Researcher: The target is the FimD/PapC C-terminal domain-containing protein from Escherichia coli: VNVGNKAIITLIQKNGEPVQFGSVVTLDSENSINSSIVADQGQVYMSGLPEEDTLIAQWGEEASQKCKTNYKLQNKTAKFSELTLQCQ

The starting nanobody, numbered sequentially, is: QVQLVESGGGLVQAGDSLRLSCAASGRTDSIILSGWFRQAPGKERERVASIKWSDGGTDYADSVKGRFTISRDNAKRTLYLQMNTLKPEDTAVYYCAALEPFVGAYWGQGTQVTVSS

Folding the sequences together gives this model.
């Protein structure tokens, strides 16, 4: 298990609403093993992150219950990065 | 750190009930959400049921509403999933999860539930 980057990521849907509490978030490039869960206000706490990747958030099986967003971590010397991303 | 251990899975017939348990150990005072998630072969891990610790609010996947009930016993530090009226499509590995701010999700190793017709 590599120590990767840590981030607090706020996921906002196209309509302006936060991604639902309890949604599962995974990384596209690492498959579903690196996953987390969305907390209040669309916040997800992730660790082991590569510098850039695609996040996939899912709260159901339908296409309308999923969204994706790319991220690129600014850097690096902080304990963690904080980002707000639009998840489409 | 939090450790989660699931139990109670098994092979059952359609229409049967099962109760899953998840024992938590370690430092749980910062956990804000606990829940059950499942993953069938070739599918993504999906939320089945969750409890928000702040207000006790529960949420369920549409496919299990009315059949499954999530509950917790704080004294025993145990999360439960009562699964009634099981269907073959409920077959999956079921994972217990807990969410800690600034850390992320803790996952158990999973327990297999298999529902035959």
């Amino acid at each position: 298990v590599n120590v990767g980057n840590k981030a607090i990521i706020t996921l906002i849907q196209k309509n302006g609403e936060p991604v639902q509490f309890g949604s599962v978030v995974t990384l596209d490039s690492e498959n579903s093993i690196n996953s987390s869960i969305v907390a209040d206000q669309g916040q997800v706490y992730m660790s082991g992150l590569p510098e850039e990747d695609t996040l996939i958030a899912q709260w159901g099986e339908e296409a309308s219950q999923k969204c994706k967003t790319n991220y690129k971590l600014q850097n690096k010397t902080a304990k963690f990065s904080e980002l707000t991303l639009q998840c489409q | 750190q939090v450790q989660l251990v699931e139990s109670g899975g098994g092979l059952v017939q359609a229409g049967d009930s099962l109760r899953l348990s998840c024992a938590a150990s370690g430092r749980t005072d910062s956990i804000i959400l606990s829940g059950w998630f499942r993953q069938a072969p070739g599918k993504e891990r999906e939320r089945v049921a969750s409890i928000k610790w702040s207000d006790g609010g529960t949420d369920y996947a549409d496919s299990v509403k009315g059949r499954f009930t999530i509950s917790r016993d704080n004294a025993k530090r145990t999360l439960y999933l009562q699964m009634n009226t099981l269907k073959p499509e409920d077959t999956a590995v079921y994972y217990c999860a807990a969410l800690e701010p600034f850390v992320g999700a803790y996952w158990g190793q999973g327990t297999q539930v298999t529902v035959s017709s």

Modeller: Every structure and binding outcome here is predicted, not measured.

Researcher: What comes of P to I at position 101 and A to Y at 105, in the nanobody's CDR3?

Modeller: The variant is far less likely to bind, by the model. P101 rests on the target's Y45, and A105 on its S36 and I37. The variant cannot be placed reliably, perhaps because the loop loses proline's rigidity or tyrosine crowds the site. The starting design remains the template, our running best.

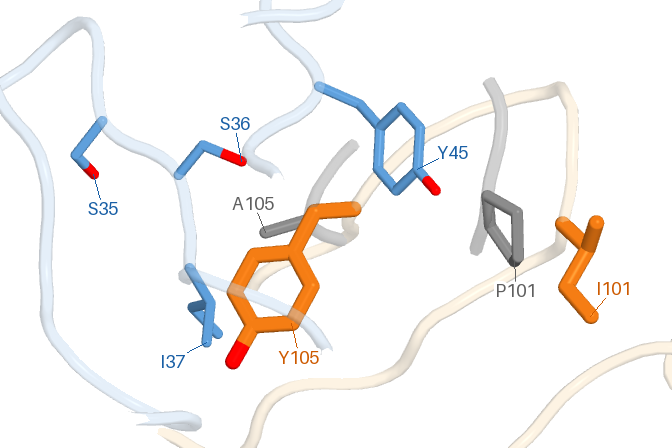
Substitutions at 101 and 105, overlaid on the earlier pose near target S36, I37 and Y45, with old side chains gray, new ones orange and target residues blue. Throughout, dashed lines are the polar contacts of just the one model drawn; some don't hold up in repeat predictions, and the text doesn't count them.

Researcher: And I to N at position 32, K to R at 52 and G to I at 104?

Modeller: Binding is predicted to weaken sharply, with no dependable pose. K52, in CDR2, lies against target F21 and forms a salt bridge with target D40, whereas I32 and G104 only graze the surface. Arginine keeps the charge, so shape or the other substitutions may be responsible.

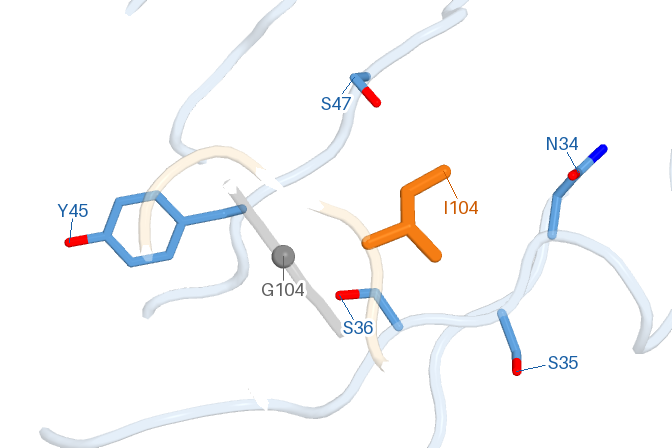
G to I at 104, with target S35, S36 and Y45.

Researcher: What about K to E at position 52, F to V at 102 and G to Y at 104?

Modeller: That is far inferior by the score, and its placement is uncertain. Glutamate would face the like-charged target D40, while valine offers less surface than F102 for covering target I8 and Y45.

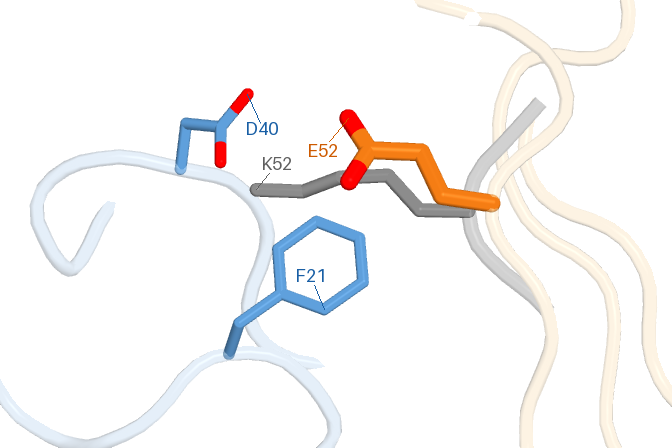
K to E at 52, overlaid on the earlier pose, with target F21 and D40.

Researcher: Suppose we take A to E at position 97 and L to V at 99.

Modeller: By the model, binding becomes much less likely. A97 brushes target I37, and L99 packs against target I37 and A39. No clear pose emerges, but a charge and a shorter side chain could both suit this nonpolar patch poorly.

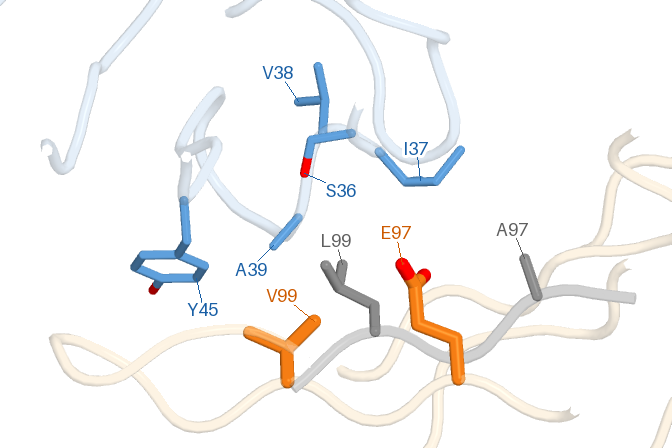
Substitutions at 97 and 99, with target I37 and A39.

Researcher: How about L to F at position 99 with E to M at 100?

Modeller: The pair is predicted to weaken binding greatly and leaves the pose unresolved. E100 hardly meets target Y45, so I suspect the ring fits leucine's place poorly, though neither substitution is isolated.

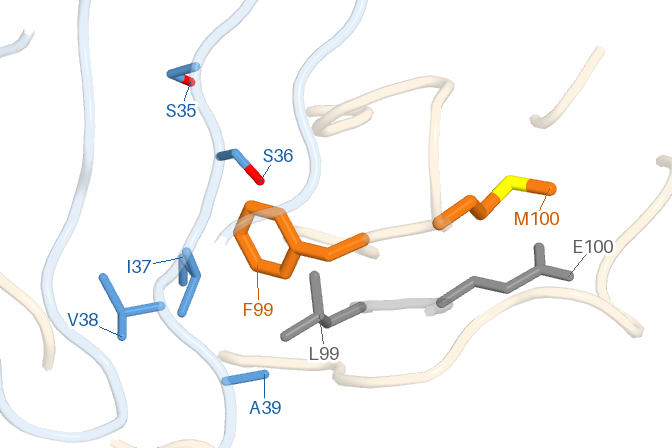
Substitutions at 99 and 100, with target I37 and A39.

Researcher: Take I to M at position 32, L to R at 33 and A to M at 97.

Modeller: This variant is inferior by the score, without a reliable pose. L33, in CDR1, sits against target F21, and arginine may bring an unwelcome charge to that hydrophobic contact.

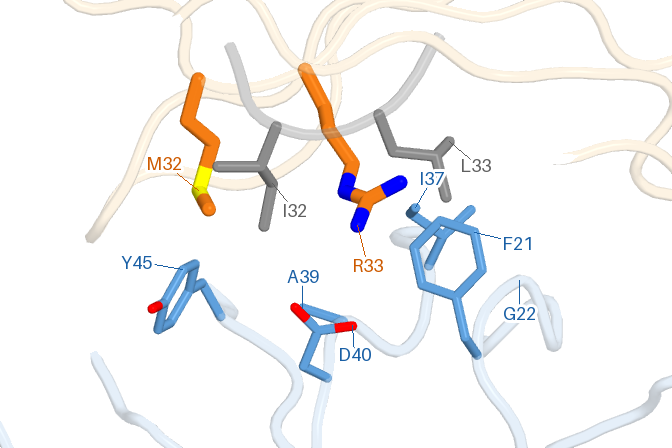
Substitutions at 32 and 33, with target F21, I37 and A39.

Researcher: And K to Y at position 52, L to R at 99 and F to L at 102?

Modeller: Predicted binding weakens severely. The variant has no settled position, plausibly because it removes the charge pairing with target D40, puts a charge near target I37 and drops the ring beside target Y45.

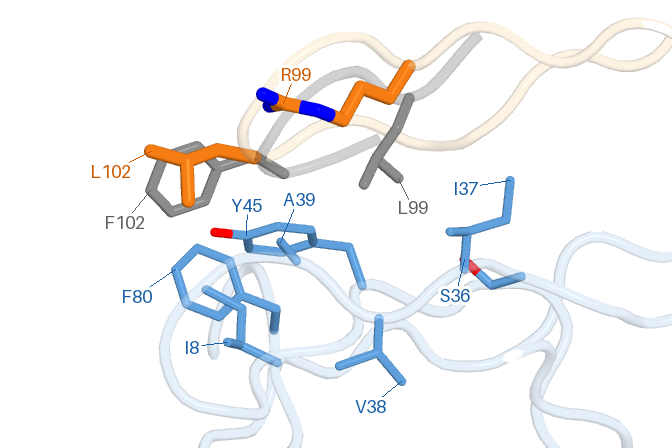
Substitutions at 99 and 102, overlaid on the earlier pose, with target I8, I37 and Y45.

Researcher: What follows from W to T at position 53 and F to Y at 102?

Modeller: The variant is more likely to bind, by the model, and becomes the template with both substitutions. Tyrosine keeps an aromatic ring against target I8 and Y45. Neither residue at 53 steadily touches the target, so the contacts do not explain the gain.

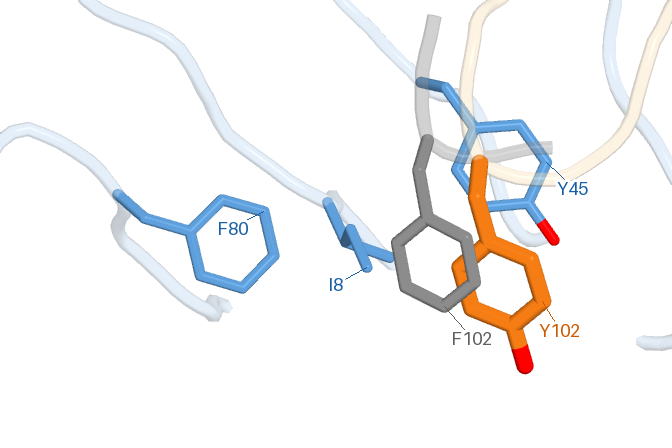
F to Y at 102, with target I8, Y45 and F80.

Researcher: On that template, what about I to N at position 32, L to M at 33 and V to A at 103?

Modeller: They are predicted to weaken binding. M33 keeps target F21 and also reaches target I37, but polar N32 only skims F21, where isoleucine packs in the template. Position 103 stays marginal, and P101 loses target Y45. Those losses may outweigh the added contact.

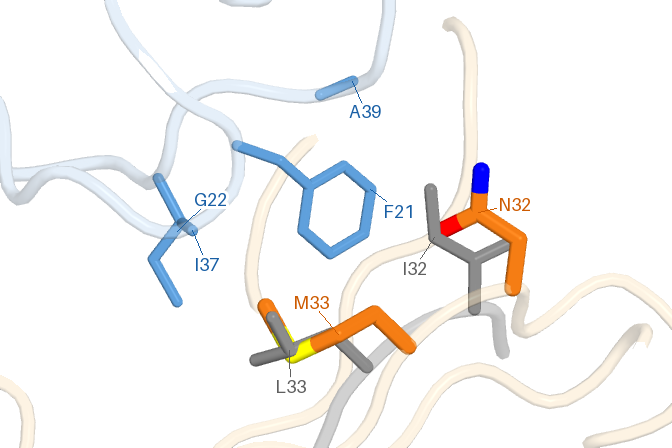
Substitutions at 32 and 33, with target F21 and I37.

Researcher: Consider L to I at position 33, K to Q at 52 and L to Q at 99.

Modeller: The result is far inferior by the score. The pose shifts: I33 loses target F21, and Q52 trades F21 and the D40 salt bridge for target Y45. Q99 meets target V24 and I37 and hydrogen-bonds to target S35. However, the nanobody's R47 loses its hydrogen bond to the F21 backbone, and its A105 and W107 leave I37. The new bonds apparently cannot compensate.

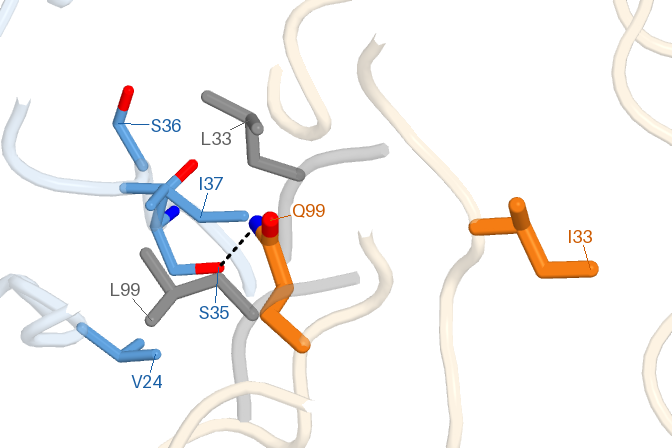
Substitutions at 33 and 99, with the old binder overlaid on the new pose, near target V24, S35 and I37.

Researcher: And L to F at position 33, L to A at 99 and E to D at 100?

Modeller: By the model, this is much less likely to bind, and no convincing pose appears. Alanine may leave a gap over target I37 and A39, while phenylalanine changes the shape presented to target F21.

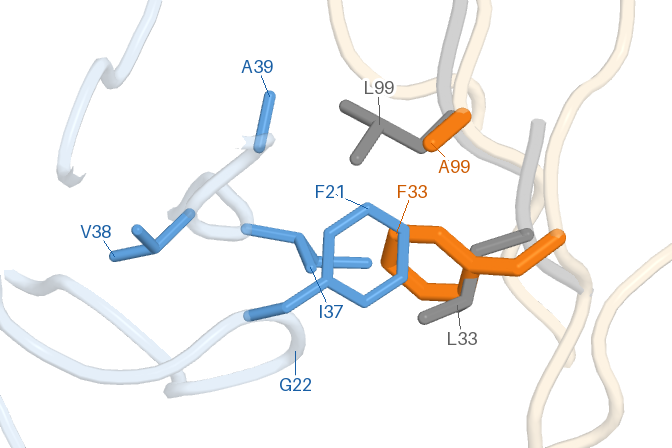
Substitutions at 33 and 99, overlaid on the earlier pose, with target F21, I37 and A39.

Researcher: What of L to I at position 99, Y to W at 102 and G to S at 104?

Modeller: That combination is inferior by the score. I99 reaches target F21, A39 and Y45 but gives up I37. W102 keeps target I8 but loses Y45, and S104 barely contributes. Although the nanobody's W107 gains a hydrogen bond to target S35, the original packing seems to fit better.

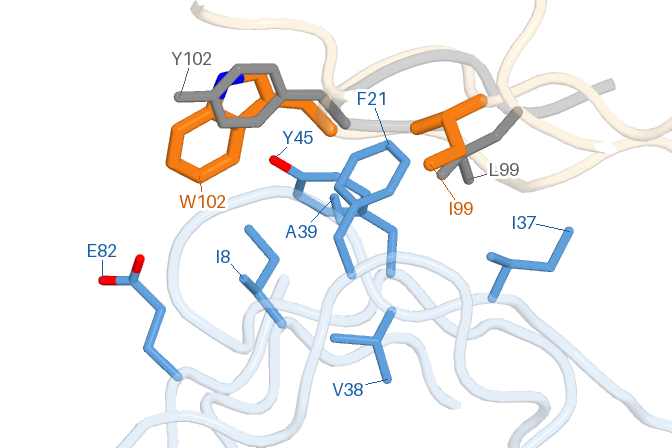
Substitutions at 99 and 102, with target I8, I37, A39 and Y45.

Researcher: How do I to L at position 32, L to F at 99 and Y to F at 102 fare?

Modeller: They are predicted to weaken binding substantially. I32 and Y102 give way to similar side chains, yet the pose becomes uncertain, as it did with F99 before. Crowding at target I37 and A39 is one possible cause.

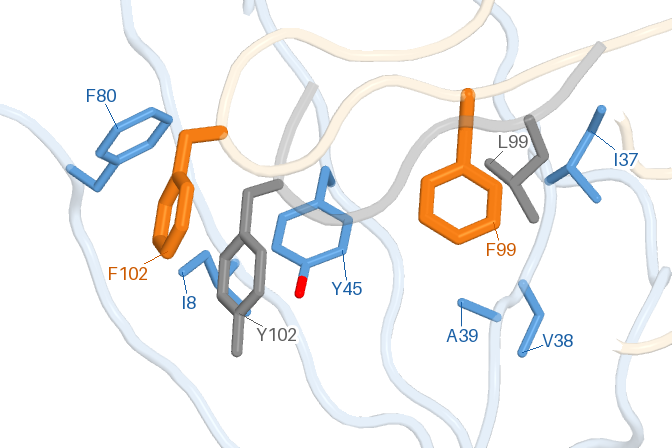
Substitutions at 99 and 102, with target I8, I37, A39 and Y45.

Researcher: And S to G at position 30, S to T at 34 and Y to F at 102?

Modeller: This is superior by the score, so all three enter the template. F102 covers target I8 and Y45 just as tyrosine does, suggesting the hydroxyl is dispensable. Positions 30 and 34 make no lasting target contact before or after. They might influence CDR1's shape, but the cause is unresolved.

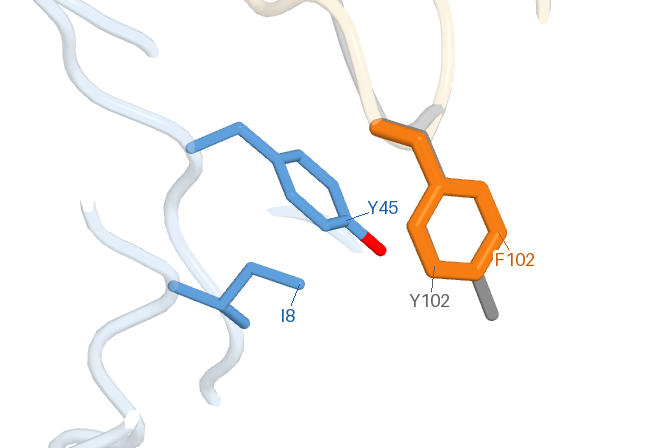
Y to F at 102, with target I8 and Y45.

Researcher: From there, what about K to P at position 52, E to D at 100 and G to L at 104?

Modeller: Binding is far less likely, by the model, with no trustworthy placement. Proline cannot form lysine's salt bridge to target D40, and leucine may be too bulky where glycine skirts target S36 and Y45.

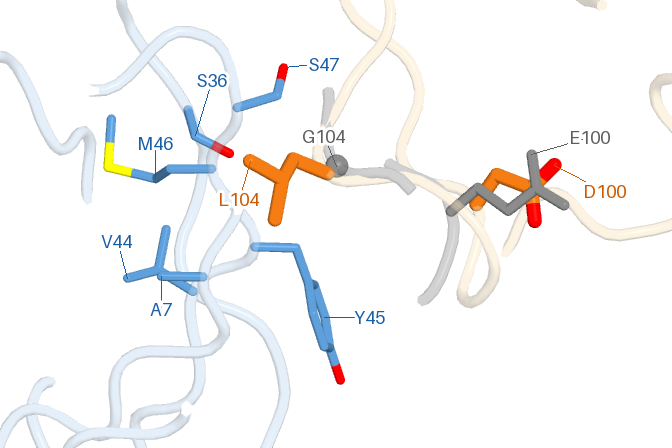
Substitutions at 100 and 104, overlaid on the earlier pose, with target S36 and Y45.

Researcher: Take L to V at position 33 and D to L at 59.

Modeller: The pair is far inferior by the score. V33 keeps target F21 but swaps target I37 for A39, which the nanobody's I32 loses. L59, whose predecessor grazes target Q20, now meets F21, as does the nanobody's S50. Its K43 also gains a salt bridge to target E61. These additions leave so large a drop unexplained, though losing I37 may matter.

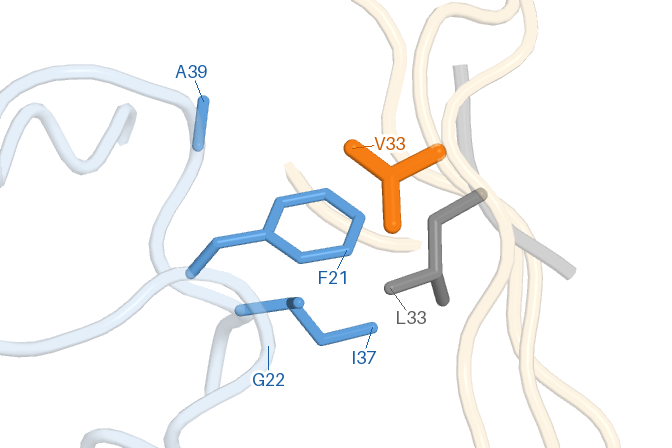
L to V at 33, with target F21, I37 and A39.

Researcher: And I to V at position 32 with L to F at 33?

Modeller: A large weakening of binding is predicted. F33 retains target F21 and I37 and adds G22, but V32 loses target A39 and scarcely reaches F21. The two positions probably need to fit this surface together.

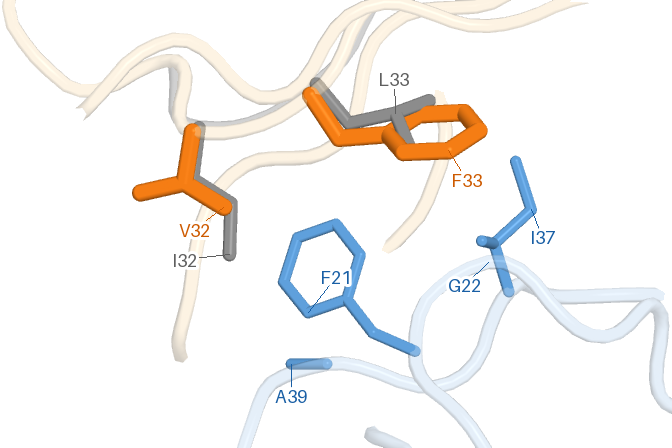
Substitutions at 32 and 33, with target F21, G22 and A39.

Researcher: What about L to M at position 33, L to R at 99 and V to T at 103?

Modeller: The variant is much less likely to bind, by the model, and its pose is undetermined. V103 only brushes target Y45, and M33 allowed a pose earlier, so arginine beside target I37 is my main suspect.

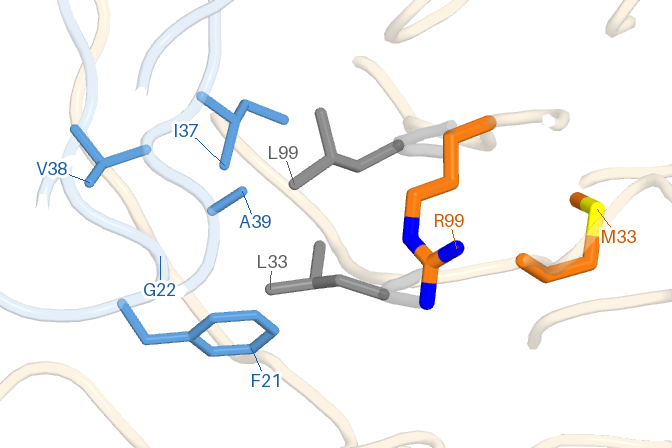
Substitutions at 33 and 99, overlaid on the earlier pose, with target F21, I37 and A39.

Researcher: Which design is best overall?

Modeller: It carries S to G at position 30, S to T at 34 and W to T at 53: QVQLVESGGGLVQAGDSLRLSCAASGRTDGIILTGWFRQAPGKERERVASIKTSDGGTDYADSVKGRFTISRDNAKRTLYLQMNTLKPEDTAVYYCAALEPFVGAYWGQGTQVTVSS

It is far superior to the start by the score, with a moderately confident interface. Position 102 is phenylalanine again, so the net gain comes from residues that showed no steady target contact, and their individual shares are unknown.

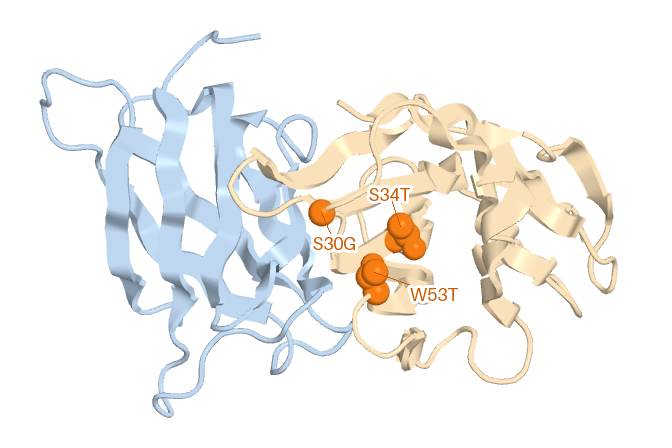
The final complex, with the target pale blue, the binder pale orange and side chains differing from the start as orange spheres.

Researcher: So what does this target want from a binder?

Modeller: The predictions favor closely fitted hydrophobic side chains: the nanobody's I32 and L33 on target F21, L99 on target I37 and A39, and P101 on target Y45, with phenylalanine or tyrosine at 102 spanning target I8 and Y45. Framework F37 and W107 also cover I37. For polar contacts, keep K52 paired with target D40, and R47 and W107 hydrogen-bonding to the target's backbone.

The predictions argue against charging or reshaping positions 33 and 99, shrinking 32, replacing K52, or adding bulk at 104 and 105. Since the substitutions always come in groups, these preferences are inferences.